User: Which surface of the target does this nanobody cover? The target is a peptidase A2 domain-containing protein from the Terrabacteria group.

Target: MPRLPLTLILGDQSVEVIGLLDTGAAVSVLPYPVGLALGAVWEEQTKVVPLVGSLGQFEARALVVLASHPQITPNEAVRLVFAWTQLETAPIIFGQMNFFLEFDVCFYRSQSMFDVRLKDGG

Starting nanobody: EVQLVESGGGLVQAGGSLGLSCSASGLTFSSYDTGWYRQAPGKQREFVARITKDGRTSYADTVKGRFTISRDNAKNTVYLQMNSLKPEDTAVYYCSSYNIENEFYWGQGTLVTVSS

The predicted pose of the binder on its target:
């Protein structure tokens, strides 16, 4: 599964992560320790996000962050919404809501490569 | 096996100072971002301070100007100096190290109690 590095930003904190590009995931997922490292406070996030499968055993709450990449977003950070789960070992997933709403992704299977490009502001 | 061990917790009066230490085996702090987190009774764990592998520091707003994080690479130890302590600083303090590969390690915590 393709992996993409991004810098996540919340307030004065930033954390570099590598996430899985998962076109089959309905939502993006962020593990508990990463939200903590960004300075997020669990009790301040009030919107519960239901997850399915093994992730559904743990509560998740919506967390809005900025994301940047020096090549994909050279001029501006983009708002991403994660299901911030209490599962400490959860994978970092970039999913349909809202990573693939903000970015175009092309996969080149014969070259074992992929490209990511920010969608036009629209 | 990676182990992080916090020490230095205890009982202190409001306005006092306390220094915490985090020692590691199985990892080298200069290769990880390392932070202090705390968990007060009935609350979830929250961020306190961070030192990056490159040595940059940052703090939660609630502790800025009172707490200082530092690292001694030769001793493979991270410190949290806590000054001007308040009763609301009472918590179990955890050391945690992480990197871009989503490798997260936690210590068992050290209790800090600040009495009025």
């Amino acid at each position: 599964m393709p992996r993409l590095p991004l810098t996540l930003i919340l307030g004065d904190q930033s954390v570099e992560v590598i996430g899985l590009l998962d076109t089959g995931a309905a939502v993006s997922v962020l593990p508990y320790p990463v939200g903590l490292a960004l300075g997020a406070v669990w009790e301040e996030q009030t919107k519960v996000v239901p997850l399915v499968g093994s992730l559904g055993q743990f509560e998740a709450r919506a967390l809005v962050v900025l994301a940047s990449h020096p090549q994909i977003t050279p001029n501006e950070a983009v708002r991403l919404v994660f299901a911030w789960t209490q599962l400490e070992t959860a994978p970092i997933i970039f999913g349909q809501m809202n990573f693939f709403l903000e970015f175009d992704v092309c996969f080149y299977r014969s070259q074992s490569m992929f490209d990511v490009r920010l969608k036009d502001g629209g | 096996e990676v182990q992080l061990v916090e020490s230095g917790g205890g009982l202190v009066q409001a306005g006092g100072s306390l220094g915490l230490s985090c020692s590691a085996s199985g990892l080298t702090f200069s290769s990880y971002d390392t932070g202090w987190y705390r968990q007060a009774p009935g609350k979830q764990r929250e961020f306190v301070a961070r030192i990056t592998k490159d040595g940059r520091t940052s703090y939660a707003d609630t502790v800025k100007g009172r707490f200082t994080i530092s690292r001694d690479n030769a001793k493979n130890t991270v410190y949290l100096q806590m000054n001007s302590l308040k009763p609301e600083d009472t918590a179990v303090y955890y050391c945690s190290s992480y990197n871009i590969e989503n490798e997260f390690y936690w210590g068992q915590g050290t209790l800090v109690t600040v009495s009025s």

Reply: It covers a strand running from Gln13 to Ile18, a largely nonpolar helix around Pro33 to Ala37, and nearby loops. The nanobody meets them with its framework, CDR2 and CDR3. Every structure and outcome here is computed, and none is measured. Numbering is sequential along each chain.

User: The first mutant carries the binder swaps Tyr98Phe and Ile100Arg. Tyr98 has no lasting contact, while Ile100 rests against target Glu16, Val17 and Ile18. How does it fare?

Reply: It ranks worse, so the starting design remains the incumbent, the best so far. No reliable complex emerges, and neither swap can be blamed separately.

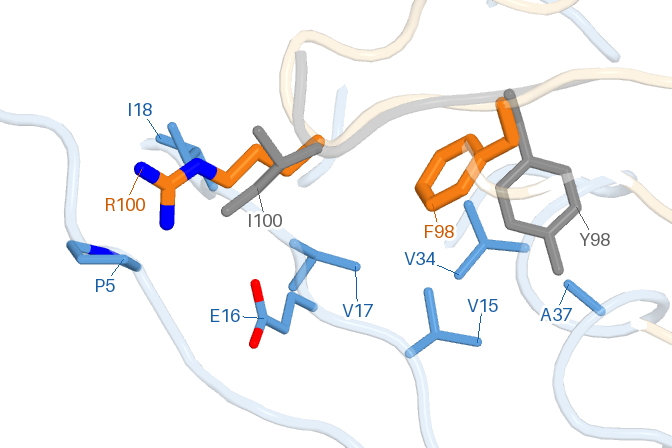
Ile100Arg and Tyr98Phe near target Val15 to Ile18 and Val34, with old side chains gray, new ones orange and target residues blue. In every panel, a dashed line is a polar contact in that particular model; the text follows the consensus of the predictions, so the two can differ.

User: What about Arg50Ser? This CDR2 arginine hydrogen-bonds to the target backbone at Ser14 and Ala37.

Reply: That is predicted to weaken binding greatly, leaving no convincing placement. Arginine reaches both strand and helix, and serine is probably too short to bridge them.

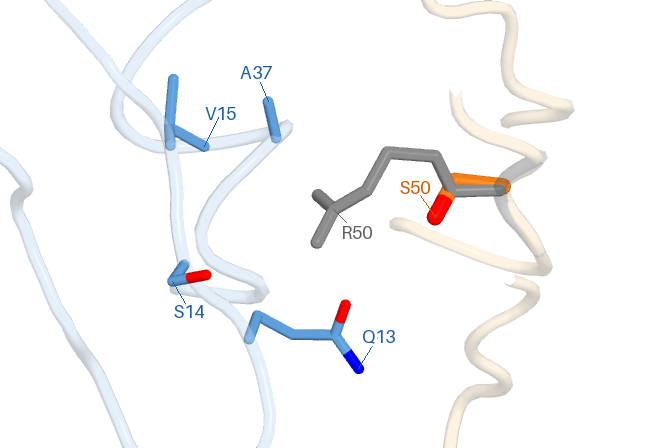
Arg50Ser, overlaid on the earlier pose, beside target Ser14 and Ala37.

User: Suppose Arg50Ser comes with Tyr59Ile and Phe104Ile. Tyr59 grazes target Gln13, and Phe104 lies against target Pro33 and Val34.

Reply: This mutant also ranks far worse and has no dependable pose. Losing the arginine could be enough, so it says little about the isoleucines.

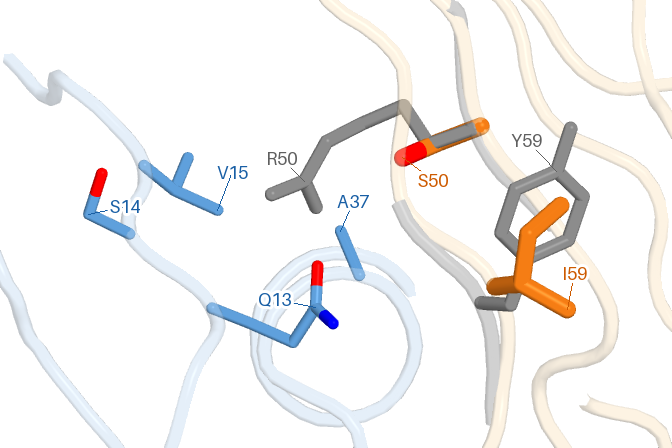
Arg50Ser and Tyr59Ile, overlaid on the earlier pose, near target Gln13, Ser14 and Ala37.

User: And Ser58Tyr with Tyr98Leu? Ser58, in CDR2, hydrogen-bonds to target Gln13, while Tyr98, in CDR3, has no regular partner.

Reply: The calculation favors this pair, and both swaps carry forward. Tyr58 lies along target Asp12 and Gln13 and hydrogen-bonds to Ser14. Leu98 reaches target Val34, which binder Phe104 gives up, and binder Ile100 gains a backbone-to-backbone hydrogen bond with target Ile18. A closer fit to strand or helix may explain the gain, though neither swap is isolated.

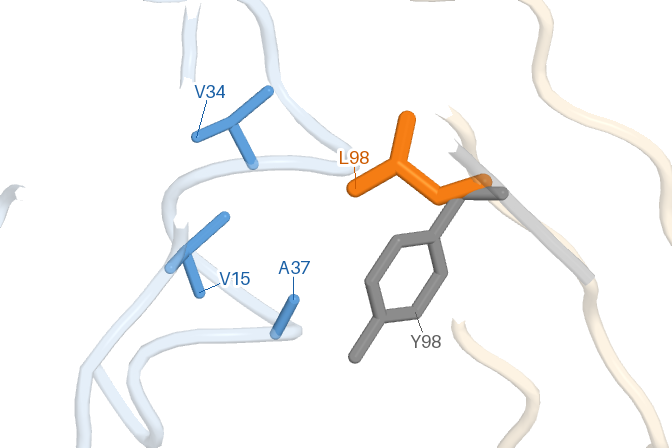
Tyr98Leu among target Val15, Val34 and Ala37.

User: Tyr58Arg and Leu98Phe now replace those same residues, alongside Asn102Ser. Asn102, in CDR3, touches target Ile92 and hydrogen-bonds to the backbone of Ala90. What happens?

Reply: The mutant is much less likely to bind, by the model, and cannot be placed reliably. Three contacting side chains change in size or charge at once, so any could be responsible.

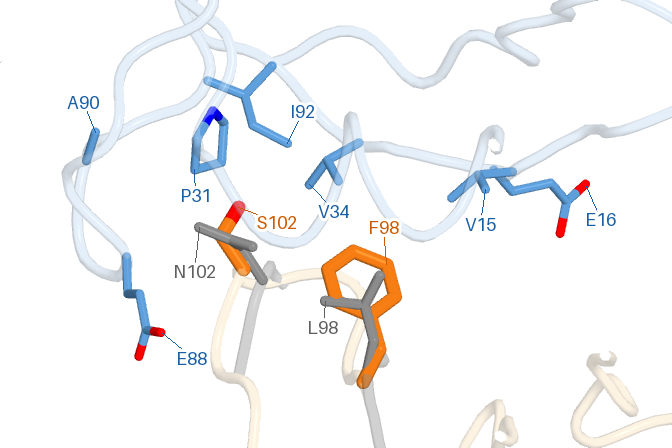
Asn102Ser and Leu98Phe near target Val34, Ala90 and Ile92.

User: What does Ile100Asp do alone? The isoleucine covers target Glu16 to Ile18 and has that backbone bond.

Reply: It is predicted to strengthen binding and joins the incumbent. Asp100 keeps target Val17, Ile18 and the backbone bond. Binder Leu98 now reaches target Pro33, binder Glu101 meets target Ile18, and binder Asn102 bonds to the target's Glu88 backbone. A salt bridge from binder Lys53 to target Glu16 is lost. The benefit may come from CDR3 settling differently, since the new charge has no evident partner.

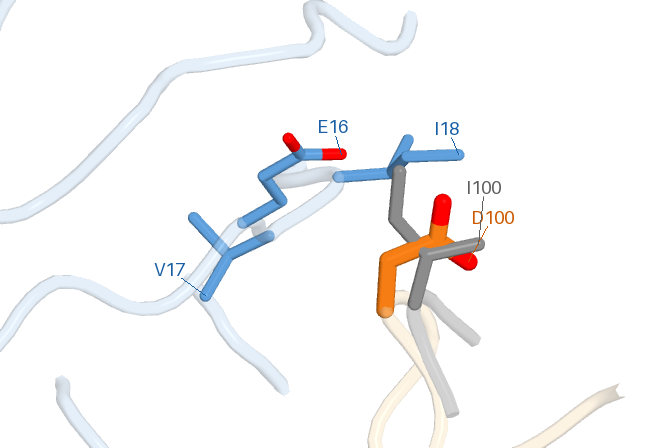
Ile100Asp beside target Glu16, Val17 and Ile18.

User: How about Tyr58Ile with Asn102Phe? Tyr58 spans target Asp12 to Ser14. Asn102 touches target Pro31 and Ile92 and bonds to the backbone of Glu88 and Ala90.

Reply: This is a far poorer predicted binder, with no trustworthy complex. Neither new side chain can form the old hydrogen bonds, which plausibly contributes.

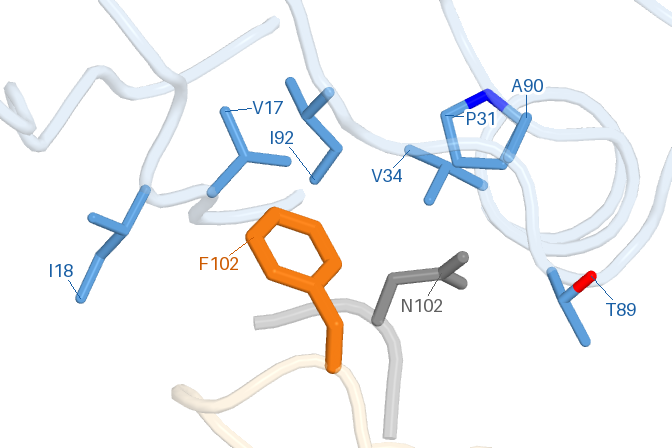
Asn102Phe, overlaid on the earlier pose, near target Pro31, Ala90 and Ile92.

User: Take polar swaps at those sites, Tyr58Asn and Asn102Gln, plus Asp100Thr, where the aspartate touches target Val17 and Ile18.

Reply: The calculation strongly disfavors them and finds no clear binding position. Polarity alone seems insufficient, perhaps because hydrogen bonds also depend on reach, but the individual effects are unresolved.

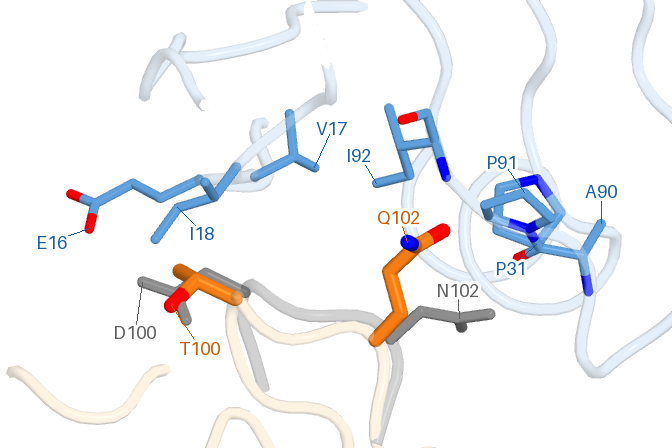
Asn102Gln and Asp100Thr near target Val17, Ile18, Ala90 and Ile92.

User: What of Phe104Tyr? This CDR3 ring currently sits against target Pro33, Glu88 and Thr89.

Reply: Predicted binding weakens sharply, and the pose becomes uncertain. The only addition is a hydroxyl, which may be costly to bury near the nonpolar helix without a hydrogen-bond partner.

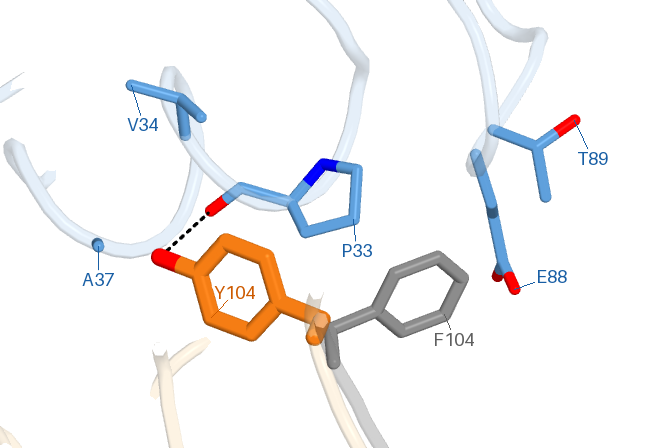
Phe104Tyr beside target Pro33, Val34, Glu88 and Thr89.

User: Next come Tyr58Trp, Asp100Glu and Phe104His. The first two old residues lie along the target strand, and the third meets target Pro33.

Reply: The mutant ranks far worse, without a credible complex. Histidine may be too polar for its site, though the larger residues on the strand could also interfere.

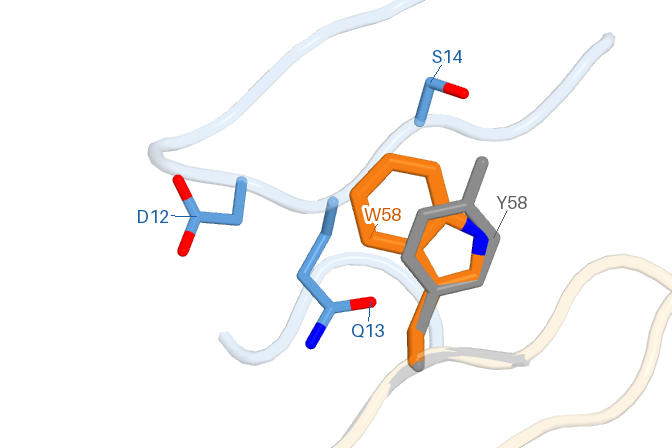
Tyr58Trp, overlaid on the earlier pose, beside target Asp12, Gln13 and Ser14.

User: And Tyr58Thr, Leu98His and Phe104Trp? On the target, Tyr58 contacts Asp12 to Ser14, Leu98 contacts Pro33 and Val34, and Phe104 contacts Pro33, Glu88 and Thr89.

Reply: This is a better predicted binder, and all three swaps enter the incumbent. Thr58 hydrogen-bonds to target Gln13, His98 just brushes target Val15, and Trp104 covers target Pro33, Val34 and Ala37. Binder Arg45 gains target Leu36, while binder Asp100 loses its packing and sits near the like-charged target Glu16. The broad indole may take over helix coverage from leucine, but the credit belongs to the set.

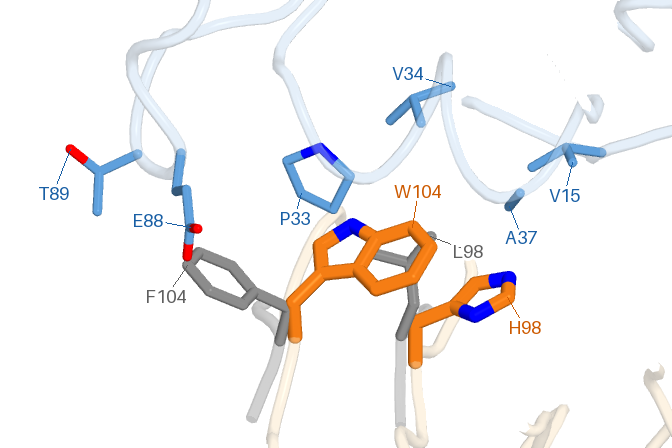
Phe104Trp and Leu98His near target Val15, Pro33, Val34 and Ala37.

User: What if His98Ile and Trp104Met replace those residues, together with Arg50Ala? Arg50 now bonds to target Gln13 as well as the Ser14 and Ala37 backbone.

Reply: By the model, binding becomes much less likely, and no placement is secure. Alanine cannot make arginine's side-chain bonds and methionine lacks the flat ring, so both losses may matter.

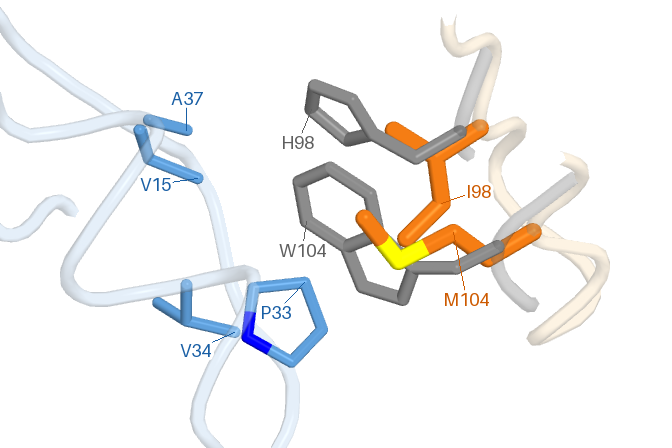
Trp104Met and His98Ile, overlaid on the earlier pose, near target Val15, Pro33 and Val34.

User: How do Tyr59Asn and Asn102Arg fare? Tyr59 has a backbone hydrogen bond to target Gln13, and Asn102 touches target Ile92.

Reply: They are heavily disfavored by the calculation, which yields no reliable pose. Arginine may fit poorly where asparagine sat, although the CDR2 swap cannot be excluded.

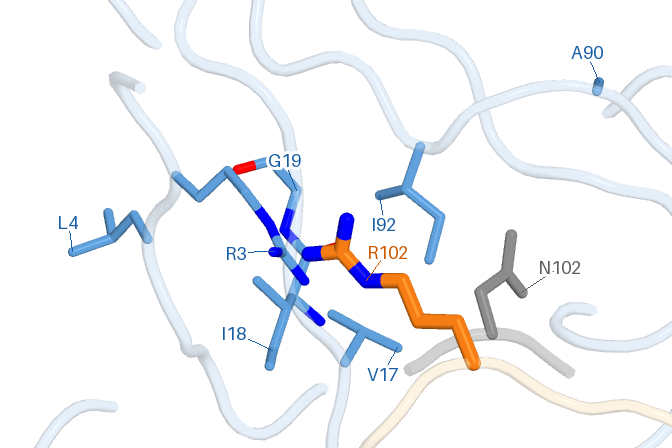
Asn102Arg, overlaid on the earlier pose, near target Arg3, Ile18 and Ile92.

User: Then consider Asn102Leu alone, at that same contact with target Ile92.

Reply: It ranks far worse. Leucine touches target Val17 and Ile92, but the salt bridge from binder Glu101 to target Arg3 disappears, as does the close approach of binder Asp100 to target Glu16. This suggests a loop shift that costs more than the nonpolar contact returns.

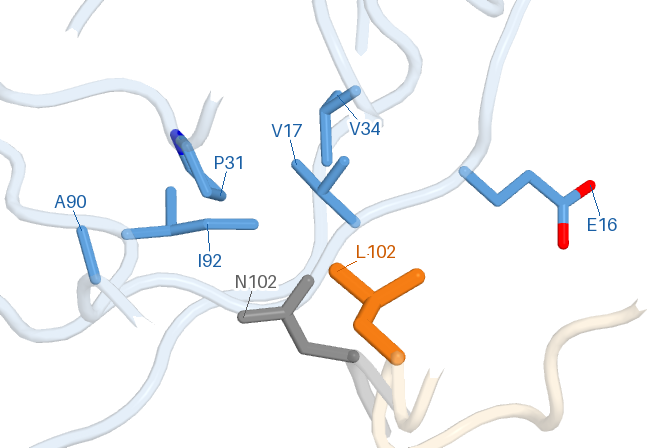
Asn102Leu among target Val17, Pro31 and Ile92.

User: What about Trp104Tyr, where tryptophan covers target Pro33, Val34 and Ala37?

Reply: The result is a much poorer predicted binder. Tyrosine retains Pro33 and Val34 but loses Ala37. Since it also fares badly against phenylalanine, its hydroxyl probably matters along with the reduced coverage.

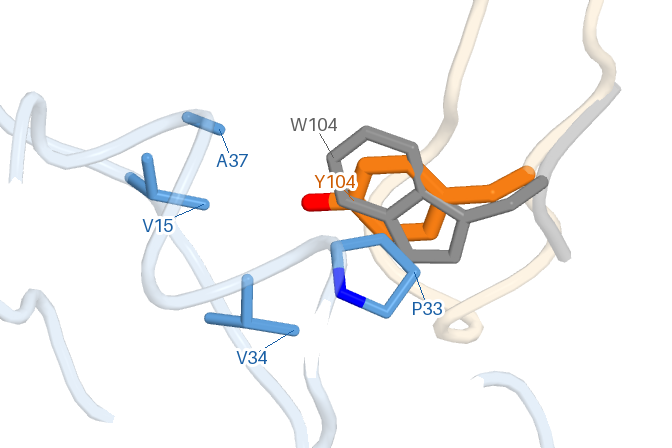
Trp104Tyr beside target Pro33, Val34 and Ala37.

User: And Asp100Asn with Asn102Glu? Asp100 sits near the negative charge of target Glu16, and Asn102 against target Ile92.

Reply: Together they are predicted to weaken binding greatly. Asn100 rests against target Glu16, but Glu102 holds no lasting contact. Any relief of repulsion is apparently outweighed, possibly by the loss of Asn102.

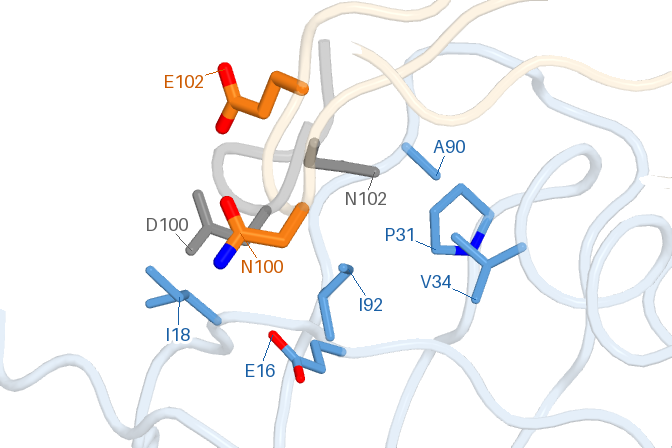
Asn102Glu and Asp100Asn near target Glu16, Ile18 and Ile92.

User: How does Arg50Thr with His98Ile compare? Arg50 links the target's strand and helix, while His98 skims target Val15.

Reply: It ranks far below the incumbent, with no well-defined complex. Threonine, like serine and alanine, presumably lacks the reach for that link, though His98Ile may contribute.

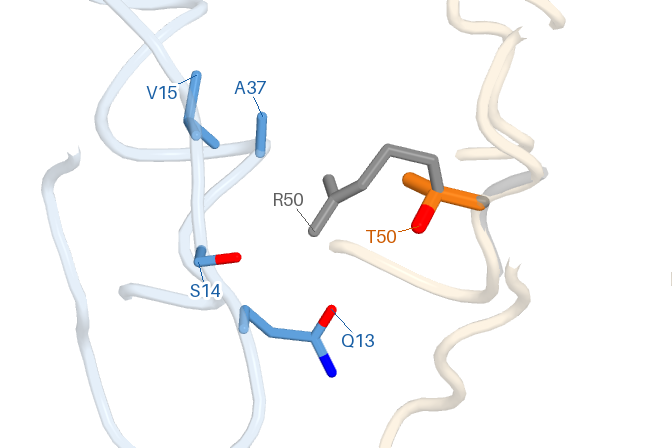
Arg50Thr, overlaid on the earlier pose, near target Gln13, Ser14 and Ala37.

User: Consider His98Phe, Glu101Thr and Trp104Phe. The old residues respectively graze target Val15, form a salt bridge with target Arg3 and cover the helix.

Reply: The calculation strongly disfavors this mutant and leaves its placement unclear. Removing the charge and shrinking the ring could both hurt, but earlier incumbents carry Phe104, so its effect may depend on its neighbors.

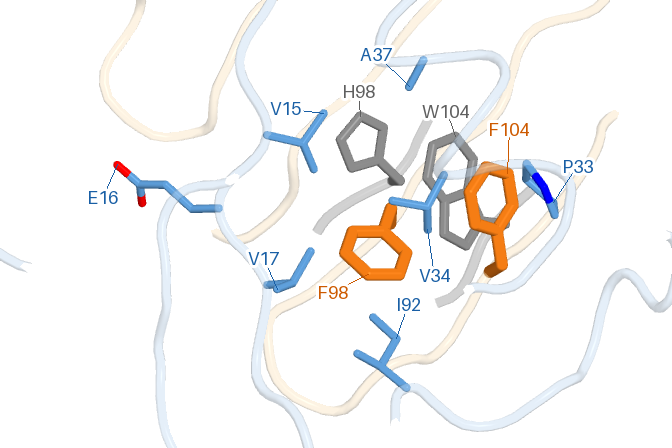
Trp104Phe and His98Phe near target Val15, Pro33, Val34 and Ala37.

User: What does Asn102Ala do, trimming the side chain that meets target Ile92?

Reply: It makes binding far less likely, by the model. Alanine still touches Ile92, and binder Asp100 gains contact with target Ile18, so the contacts do not explain the drop.

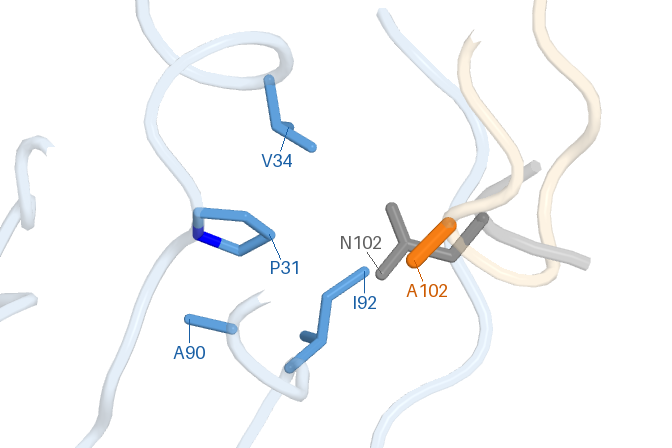
Asn102Ala near target Pro31, Ala90 and Ile92.

User: Which design is best overall?

Reply: The incumbent carrying Ser58Thr, Tyr98His, Ile100Asp and Phe104Trp relative to the start. It ranks far better than the starting nanobody, and its interface is predicted with moderate confidence.

Final nanobody: EVQLVESGGGLVQAGGSLGLSCSASGLTFSSYDTGWYRQAPGKQREFVARITKDGRTTYADTVKGRFTISRDNAKNTVYLQMNSLKPEDTAVYYCSSHNDENEWYWGQGTLVTVSS

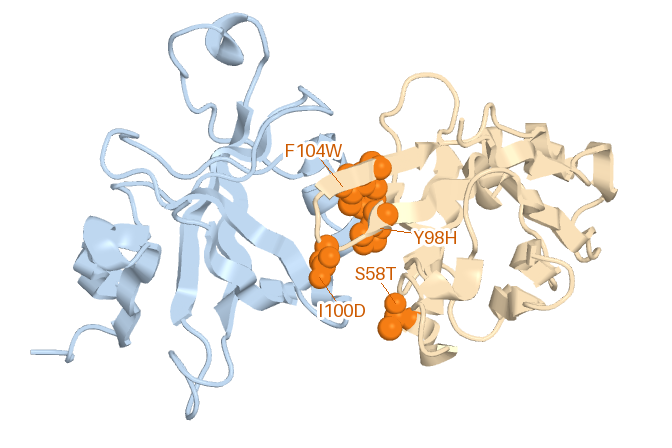
The final complex, with the target pale blue, the binder pale orange and side chains that differ from the start as orange spheres.

User: So what does this target want from a binder?

Reply: The predictions favor a long hydrogen-bond donor, Arg50, joining the target's strand and helix, and a broad aromatic, Trp104, over the helix. They favor Asn102 beside target Ile92, and aspartate over isoleucine at binder position 100. Thr58, which bonds to target Gln13, and His98 are supported only in combination with Trp104.

Binder Glu101 and Lys64 form modelled salt bridges with target Arg3 and Asp12. Framework Tyr37, Gln44, Arg45 and Phe47 add packing, though no swap tests them.

The predictions argue against shortening Arg50, putting tyrosine at binder position 104, or replacing Asn102, even with a residue that keeps its contact.